Client: How does a helical minibinder cover a patch of greasy and aromatic strand residues while accommodating the charges around its rim? That is the problem posed by this cupin from Lachnospiraceae.

The target sequence: MKKYSWDGKKGFGVFEESGQWRIAHHVYEETVNGMAAAGTWGIHRDSDEVFVLIRGSAALAVKGAEEDGRMSVFQLEKKQIYMVEAGEPHILILKEDTEVLVIENRNMDNSVKFAAQPEEKEKIETFMKGDIVA

The starting binder: ETEEERILRELPFPVRFAQLLLQVLDEAEERGLAADDPDFTAEQRFAFLAEARERADKLRAREAAQ

Computed backbone of the complex, before any changes:
């Protein structure tokens, strides 16, 4: 039996590693995982990343692997499993009072970030204002 | 082995763990303990995650014994 410690820290935190995988969470913090932080695409080249909405409201933006690839924004729904594949550009955006579980490879060192275009950020902002339900 | 069993065996671990977590959350909801309740405590979150991990460990142990 293993016991976890949940310290209530906001932002991103890893709390368990199991073999080659780690279990982490995002707790809303505007400058880490809120709309203020939604200007940078992330790519994990060596790992899929799974998201599960625990509480609140969050969105996931994804696009094609090319920098000018087509973009989609999805609201995370409860009781659904979302997997971003290795090499897939993505941005996770949380609203207030939101908690998202993350399962990914324990080694995330082969990761790249690049700036979102202004129109891409505008699409995310519009989506967060109009389509997301608490 | 059925096609369904083969597909489940081939799912990546993070997806299988997420499925086990969703099962734990469904069972808690049936008992009136909702993870998305605004009054949901840190101890309740810990208990659900710990249960899901325990189920995942049992599953990994069975697969390793094959």
């Amino acid at each position: 039996m293993k016991k976890y410690s949940w310290d209530g820290k906001k932002g991103f935190g890893v709390f368990e590693e199991s073999g080659q995988w780690r279990i982490a969470h995002h707790v809303y913090e505007e400058t880490v995982n809120g709309m203020a932080a939604a200007g940078t695409w992330g790519i994990h080249r060596d790992s899929d990343e799974v998201f599960v909405l625990i509480r609140g409201s969050a969105a996931l933006a994804v696009k094609g692997a090319e920098e000018d690839g087509r973009m989609s924004v999805f609201q995370l729904e409860k009781k659904q499993i979302y997997m971003v594949e290795a090499g897939e550009p993505h941005i996770l955006i949380l609203k207030e009072d939101t908690e998202v579980l993350v399962i990914e490879n324990r080694n995330m060192d082969n990761s790249v970030k690049f700036a979102a275009q202004p129109e891409e950020k505008e699409k995310i902002e519009t989506f967060m204002k109009g389509d997301i339900v608490a | 082995e059925t096609e369904e069993e083969r597909i489940l065996r081939e799912l990546p671990f993070p997806v299988r763990f997420a499925q086990l977590l969703l099962q734990v959350l469904d069972e808690a909801e049936e008992r009136g303990l909702a993870a998305d309740d605004p009054d949901f405590t840190a101890e309740q979150r810990f208990a659900f995650l710990a249960e899901a991990r325990e189920r995942a460990d049992k599953l990994r142990a069975r697969e390793a014994a094959q």

Consultant: Every structure and binding effect here is computed, not measured. Changes are always in the binder, and the partners named are target residues.

Client: The first candidate makes p.Arg45Lys, p.Arg53Trp and p.Arg60Lys in helix 3. Arg45 pairs with target Glu99, Arg53 touches Glu16 near Lys2, and Arg60 grazes Ser18. Tell me whether predicted binding is better or worse than the start's.

Consultant: Neither; it looks about equal, so the start stays. Lys45 keeps the salt bridge, Trp53 lies against target Glu16, Ser18 and Ile23, and Lys60 has no lasting partner. Gains and losses may cancel.

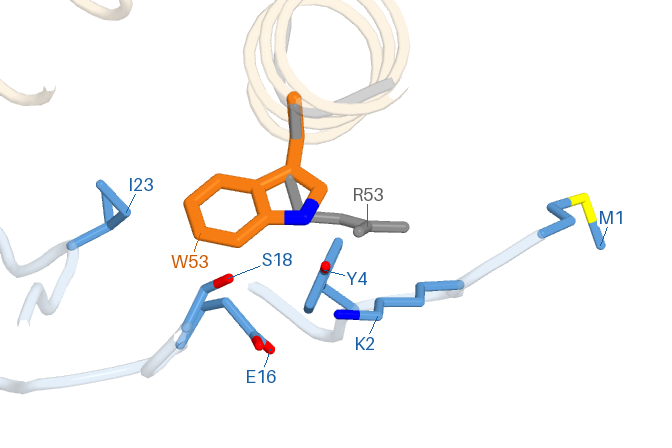
The change p.Arg53Trp near target Glu16, Ser18 and Ile23, with the old side chain gray, the new orange and target residues blue. Throughout, dashed lines are the polar contacts of just the one model drawn; a bond that most other predictions lack is treated as absent in the text.

Client: In helix 2, Pro14 rests on target Trp21, Val50 and Ile103, while Val15 and Gln19 touch Ile81. Is the p.Pro14Ser, p.Val15Ile, p.Gln19Glu variant predicted to bind worse?

Consultant: Yes, worse, with no reliable placement on the target. Polar serine may suit that greasy patch less than proline's ring, though any of the changes could be responsible.

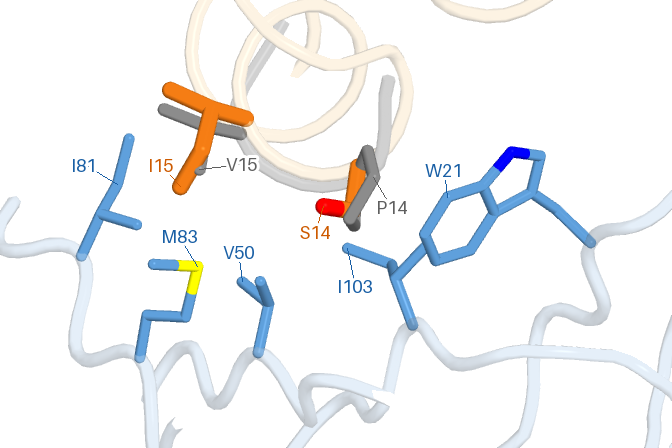
The changes p.Pro14Ser and p.Val15Ile near target Trp21, Val50, Ile81 and Ile103.

Client: How would p.Leu21Met, p.Arg45Ile and p.Ala50Asp alter modelled engagement? Leu21 brushes target Ile54 and Leu101, Arg45 meets Trp6 and Glu99, and Ala50 has no regular partner.

Consultant: They weaken it, and the pose is uncertain. Isoleucine cannot pair with Glu99, which is one possible cause.

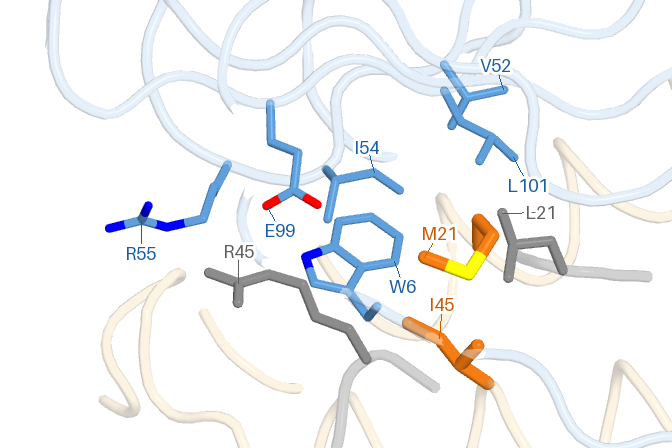
The changes p.Arg45Ile and p.Leu21Met, overlaid on the earlier pose, near target Trp6, Glu99 and Leu101.

Client: Ala18 and Leu22 touch target Ile81, and Phe46 touches Tyr4. Tell me where p.Ala18Trp, p.Leu22Glu and p.Phe46Trp leave predicted binding.

Consultant: Worse, without a trustworthy pose. The tryptophans may crowd the interface, or glutamate may sit badly against isoleucine.

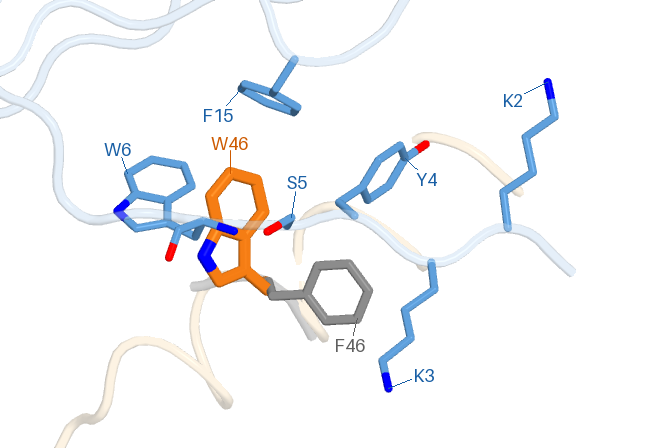
The change p.Phe46Trp, overlaid on the earlier pose, near target Tyr4, Trp6 and Phe15.

Client: Is p.Ala18Val with p.Arg53Ile and p.Arg60Tyr predicted to bind worse? The old residues meet target Ile81, Glu16 and, faintly, Ser18, respectively.

Consultant: Yes, and its position is unresolved. Both candidates that enlarge binder Ala18 lose ground, hinting at limited room, but neither isolates that change.

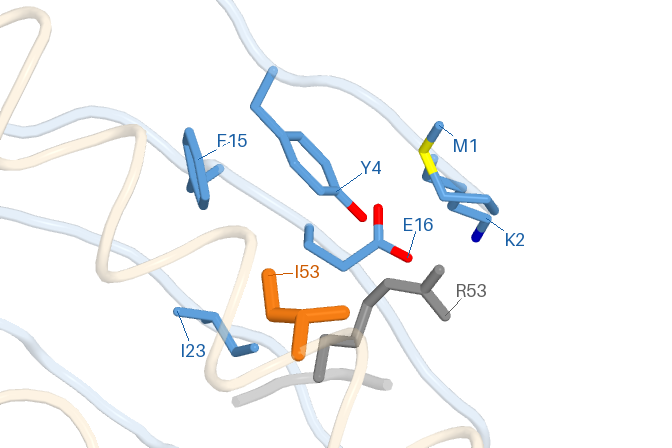
The change p.Arg53Ile near target Lys2, Glu16 and Ile23.

Client: How would p.Ala47Gln, p.Leu49Ile and p.Arg53Lys affect predicted engagement? Ala47 has no steady partner, Leu49 covers target Trp6, Phe15 and Leu101, and Arg53 sits by Glu16 and Lys2.

Consultant: They strengthen it, giving the best design so far. Gln47 touches target Lys3 and hydrogen-bonds to Tyr4's backbone. Ile49 keeps Phe15 and Leu101, while Lys53 meets Glu16 and Ile23, no longer close to Lys2. The added bond and reduced repulsion may both help.

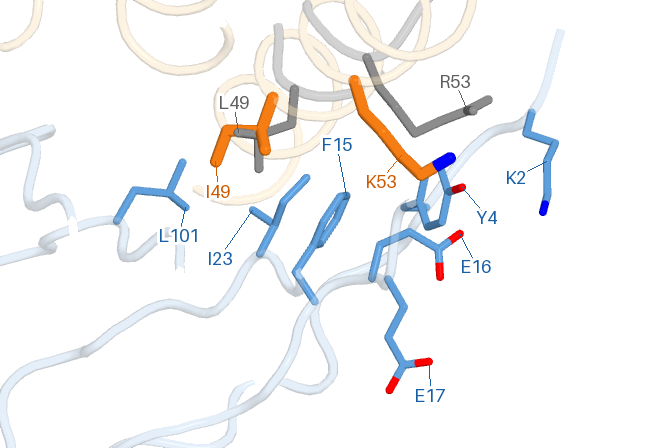
The changes p.Arg53Lys and p.Leu49Ile near target Phe15, Glu16, Ile23 and Leu101.

Client: On that design, Leu25 skims target Ile54, Asp26 pairs with Lys79, and Arg45 with Glu99. Tell me whether p.Leu25Gln, p.Asp26Thr and p.Arg45Lys improve or worsen predicted binding.

Consultant: They worsen it, leaving no dependable pose. Lys45 kept its salt bridge earlier, so I suspect the lost aspartate charge or the polar replacement for leucine.

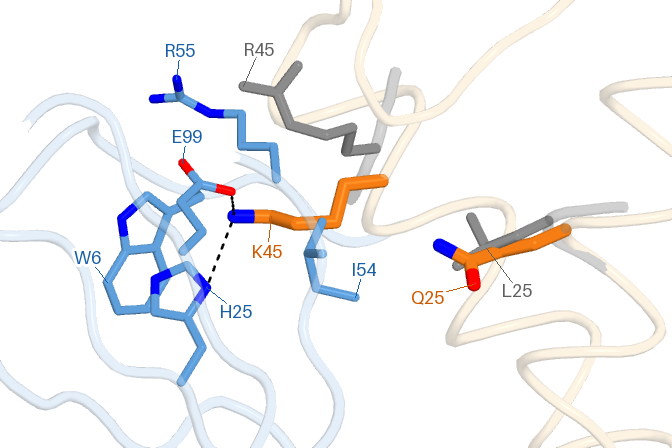
The changes p.Arg45Lys and p.Leu25Gln near target Ile54, Arg55 and Glu99.

Client: Leu21 in helix 2 now touches target Val52 and Leu101. Is p.Leu21His alone predicted to bind worse?

Consultant: No, better, and it is carried forward. His21 keeps only Leu101, so its own contacts don't explain the gain. A subtle resettling may: binder Glu43 now pairs with target Lys3, and Phe46 meets Tyr4, although some other contacts fade.

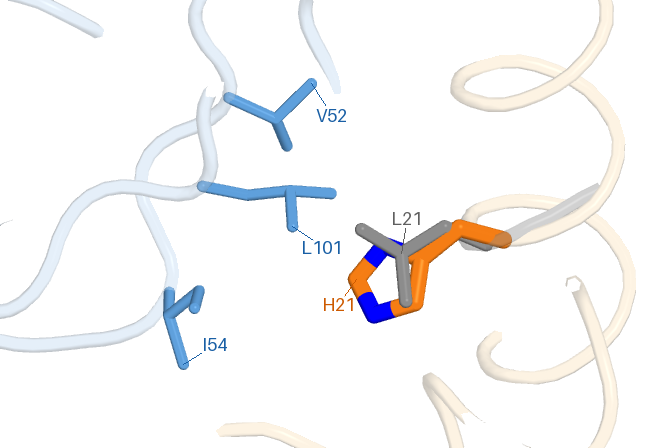
The change p.Leu21His near target Val52, Ile54 and Leu101.

Client: Phe46 nestles among target Tyr4, Ser5, Trp6, Phe15 and His25. How would p.Phe46Tyr alter modelled engagement?

Consultant: It leaves engagement about unchanged, and Phe46 stays. Tyrosine retains Tyr4 and Phe15, perhaps the partners that matter most, and its hydroxyl finds no hydrogen bond to the target.

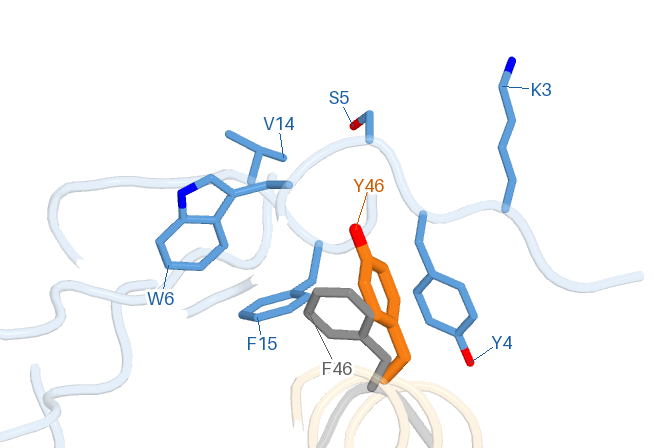
The change p.Phe46Tyr near target Tyr4 and Phe15, with the old binder overlaid on the new pose.

Client: Phe13 covers target Ser18, Trp21 and Ile103, Glu29 pairs with Lys79, and Glu43 with Lys3. Tell me how p.Phe13Thr, p.Glu29Asp and p.Glu43Lys compare in predicted binding.

Consultant: Far worse, with no credible placement. Lys43 would face a like charge, and the shorter Asp29 may miss its lysine. The smaller Thr13 could also contribute.

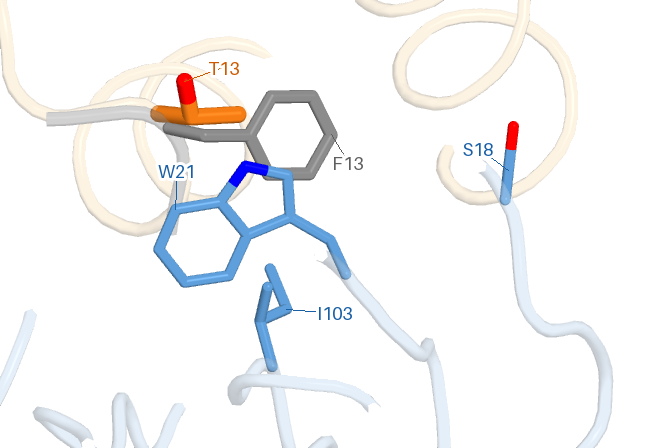
The change p.Phe13Thr near target Ser18, Trp21 and Ile103.

Client: Arg60 now hydrogen-bonds to target Ser18, including its backbone. Is p.Arg60Tyr by itself predicted to bind worse?

Consultant: Yes. Tyrosine makes no sustained contact, probably lacking arginine's flexible reach and multiple donors.

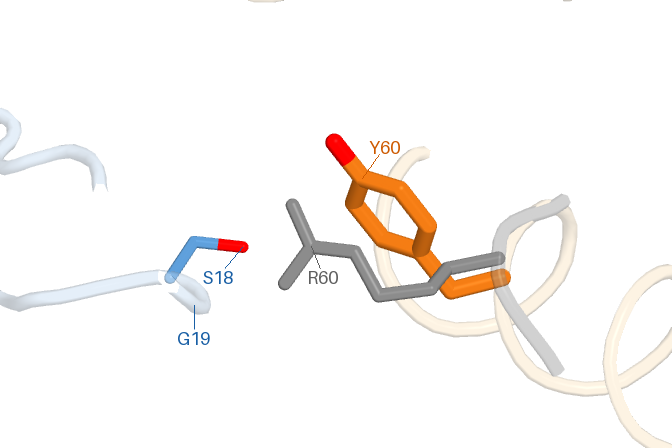
The change p.Arg60Tyr near target Ser18 and Gly19.

Client: Asp57, one turn earlier, also hydrogen-bonds to target Ser18. How would p.Asp57Lys affect predicted engagement?

Consultant: It weakens it. Lys57 finds no stable partner, the binder shifts, and its Glu43 loses target Lys3. The short acceptor seems to help hold helix 3 in place.

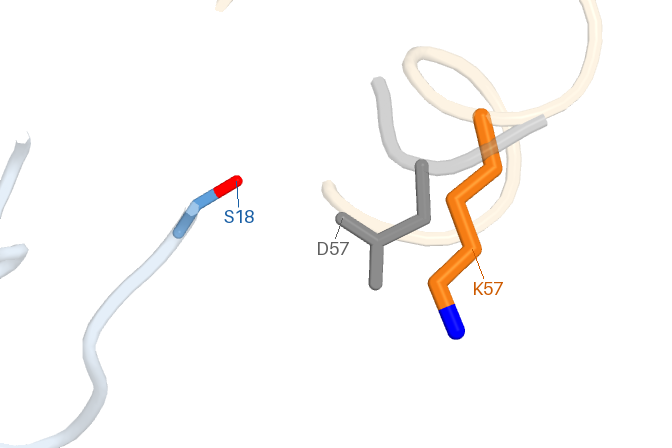
The change p.Asp57Lys near target Ser18.

Client: Loop residue Asp36 pairs with target Lys78, and Ala50 now touches Tyr4. Tell me whether p.Asp36Thr with p.Ala50Val is better or worse in predicted binding.

Consultant: Better, making this the best design so far. Thr36 gives up the salt bridge, while binder Val50 reaches target Phe15 as well as Tyr4. Fuller hydrophobic packing may help, and binder Asp39 pairs with Lys78 in this design, perhaps covering the loss.

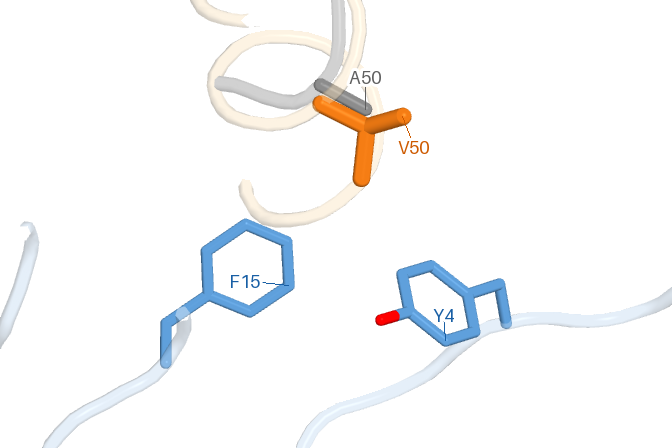
The change p.Ala50Val near target Tyr4 and Phe15.

Client: Phe17 lies on target Ile23, Leu101 and Ile103, Asp26 pairs with Lys79, and Asp39 with Arg55 and Lys78. Is the p.Phe17Met, p.Asp26Tyr, p.Asp39Ala variant predicted to bind worse?

Consultant: Yes, far worse, and no convincing pose emerges. It removes an aromatic anchor and the acids facing a basic rim, and either loss could be costly.

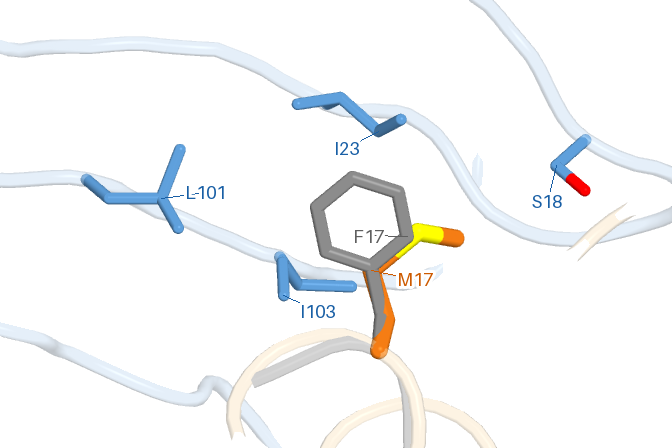
The change p.Phe17Met near target Ile23, Leu101 and Ile103.

Client: How would p.Ala35Pro with p.Arg60Glu alter modelled engagement? Ala35, in the loop, has no persistent contact, and Arg60 holds target Ser18.

Consultant: They weaken it. Glu60 still bonds to Ser18, but not to its backbone. Pro35 stays clear of the target, yet binder Asp39 loses its salt bridge to Lys78, suggesting a disturbed loop.

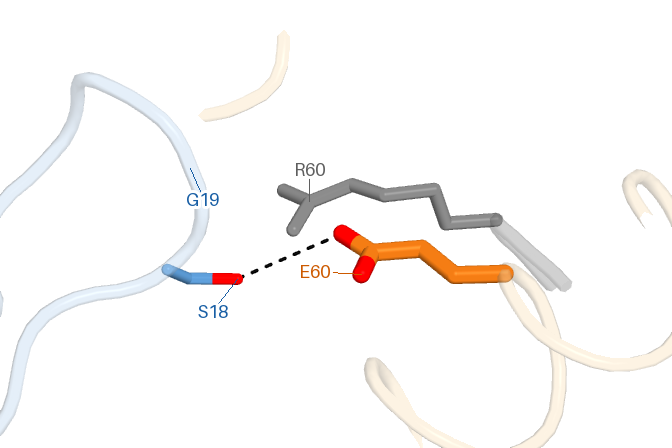
The change p.Arg60Glu near target Ser18 and Gly19.

Client: Tell me where p.Ala35Pro alone, at that same unpartnered position, leaves predicted binding.

Consultant: Far worse than the best design so far. Binder Asp39 again loses its pairing with target Lys78 and its packing against Arg55. Proline probably restricts the backbone that presents this acid. The contacts don't explain why adding Glu60 softens the drop.

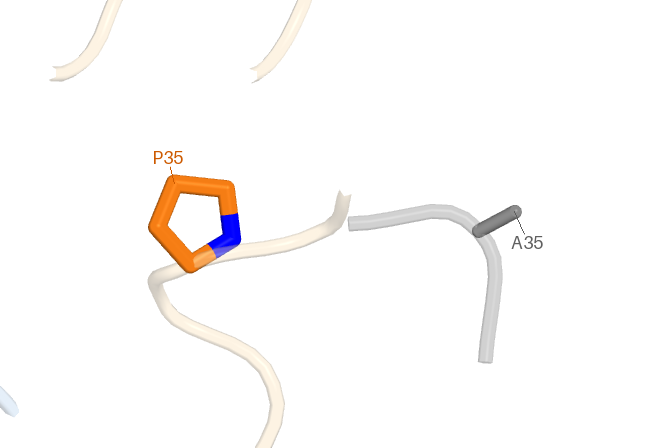
The change p.Ala35Pro, with the old binder overlaid on the new pose and no target residue close enough to draw.

Client: Phe13 covers target Ser18, Trp21 and Ile103, Phe46 sits among Tyr4, Ser5, Trp6 and Phe15, and Ile49 touches Phe15 and Leu101. Is the p.Phe13Glu, p.Phe46Leu, p.Ile49Val variant predicted to bind worse?

Consultant: No, better, and all three are kept. Glu13 hydrogen-bonds to target Trp21, whose ring NH suits a carboxylate. Leu46 and Val49 preserve most of the packing, and Lys53 gains a bond to target Glu17's backbone. Smaller side chains may let the helix settle, but no single change can take credit.

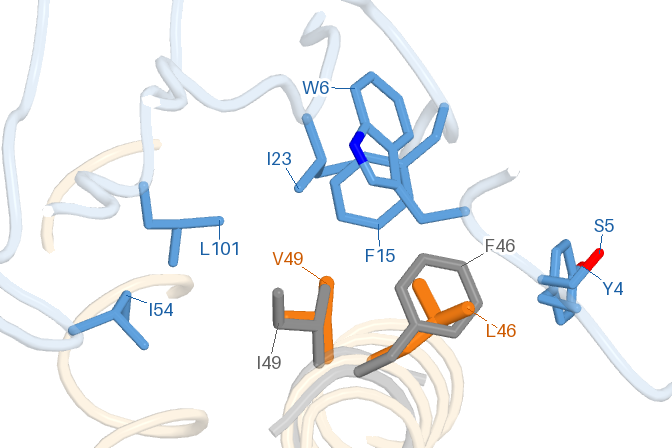
The changes p.Phe46Leu and p.Ile49Val near target Tyr4, Phe15 and Leu101.

Client: How would p.Glu13Phe, p.Leu22Tyr and p.Glu29Asp affect predicted engagement? Glu13 bonds to target Trp21, Leu22 touches Lys79 and Ile81, and Glu29 pairs with Lys79.

Consultant: They weaken it greatly. Phe13 regains its old packing, and Tyr22 adds backbone bonds to target Lys79 and Gln80. But the Trp21 bond goes, Asp29 misses Lys79, and Asp39 loses Lys78. Those polar losses may outweigh the added contacts.

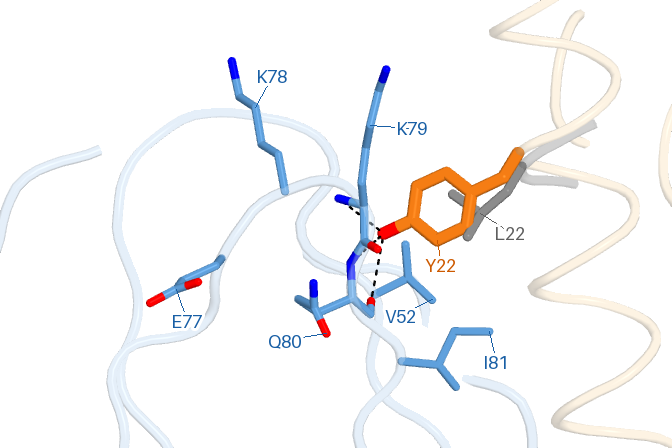
The change p.Leu22Tyr near target Val52, Lys79, Gln80 and Ile81.

Client: Which design is best overall?

Consultant: The one carrying p.Phe13Glu, p.Leu21His, p.Asp36Thr, p.Phe46Leu, p.Ala47Gln, p.Leu49Val, p.Ala50Val and p.Arg53Lys relative to the start. Its predicted binding is far better, with a confidently modelled interface.

Its sequence: ETEEERILRELPEPVRFAQLHLQVLDEAEERGLAATDPDFTAEQRLQFVVEAKERADKLRAREAAQ

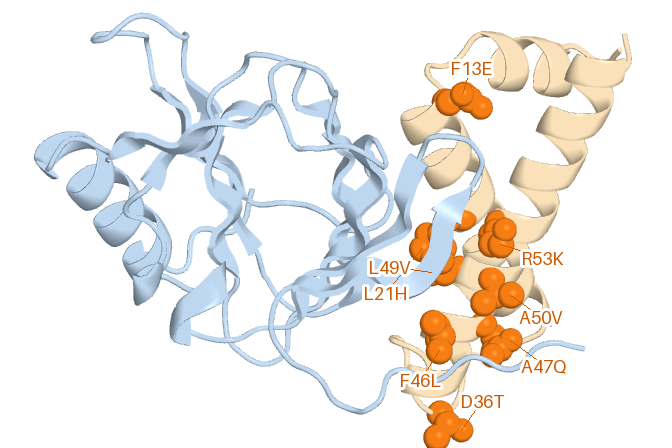
The final complex, with the target pale blue, the binder pale orange and side chains differing from the start as orange spheres.

Client: What does this target want from a binder?

Consultant: The predictions favor a snug, mostly hydrophobic center. On helix 2, binder Pro14, Val15, Phe17, Ala18 and Leu22 cover the patch around target Trp21, Ile23, Ile81 and Ile103, with His21 against Leu101. On helix 3, modest aliphatic side chains at 46, 49 and 50 suit target Tyr4, Phe15 and Leu101.

Around the rim, they favor matched polar partners: binder acids at 26 and 29 for target Lys79, at 39 for Lys78 and at 43 for Lys3, and positive side chains at 45 for Glu99 and 53 for Glu16. Binder Glu13 bonds to target Trp21, while Asp57 and Arg60 hold Ser18.

Single changes argue against proline at binder position 35, lysine at 57 and tyrosine at 60. Combined changes suggest, less firmly, avoiding extra bulk at 18, a shorter acid at 29, and removal of the acid at 26.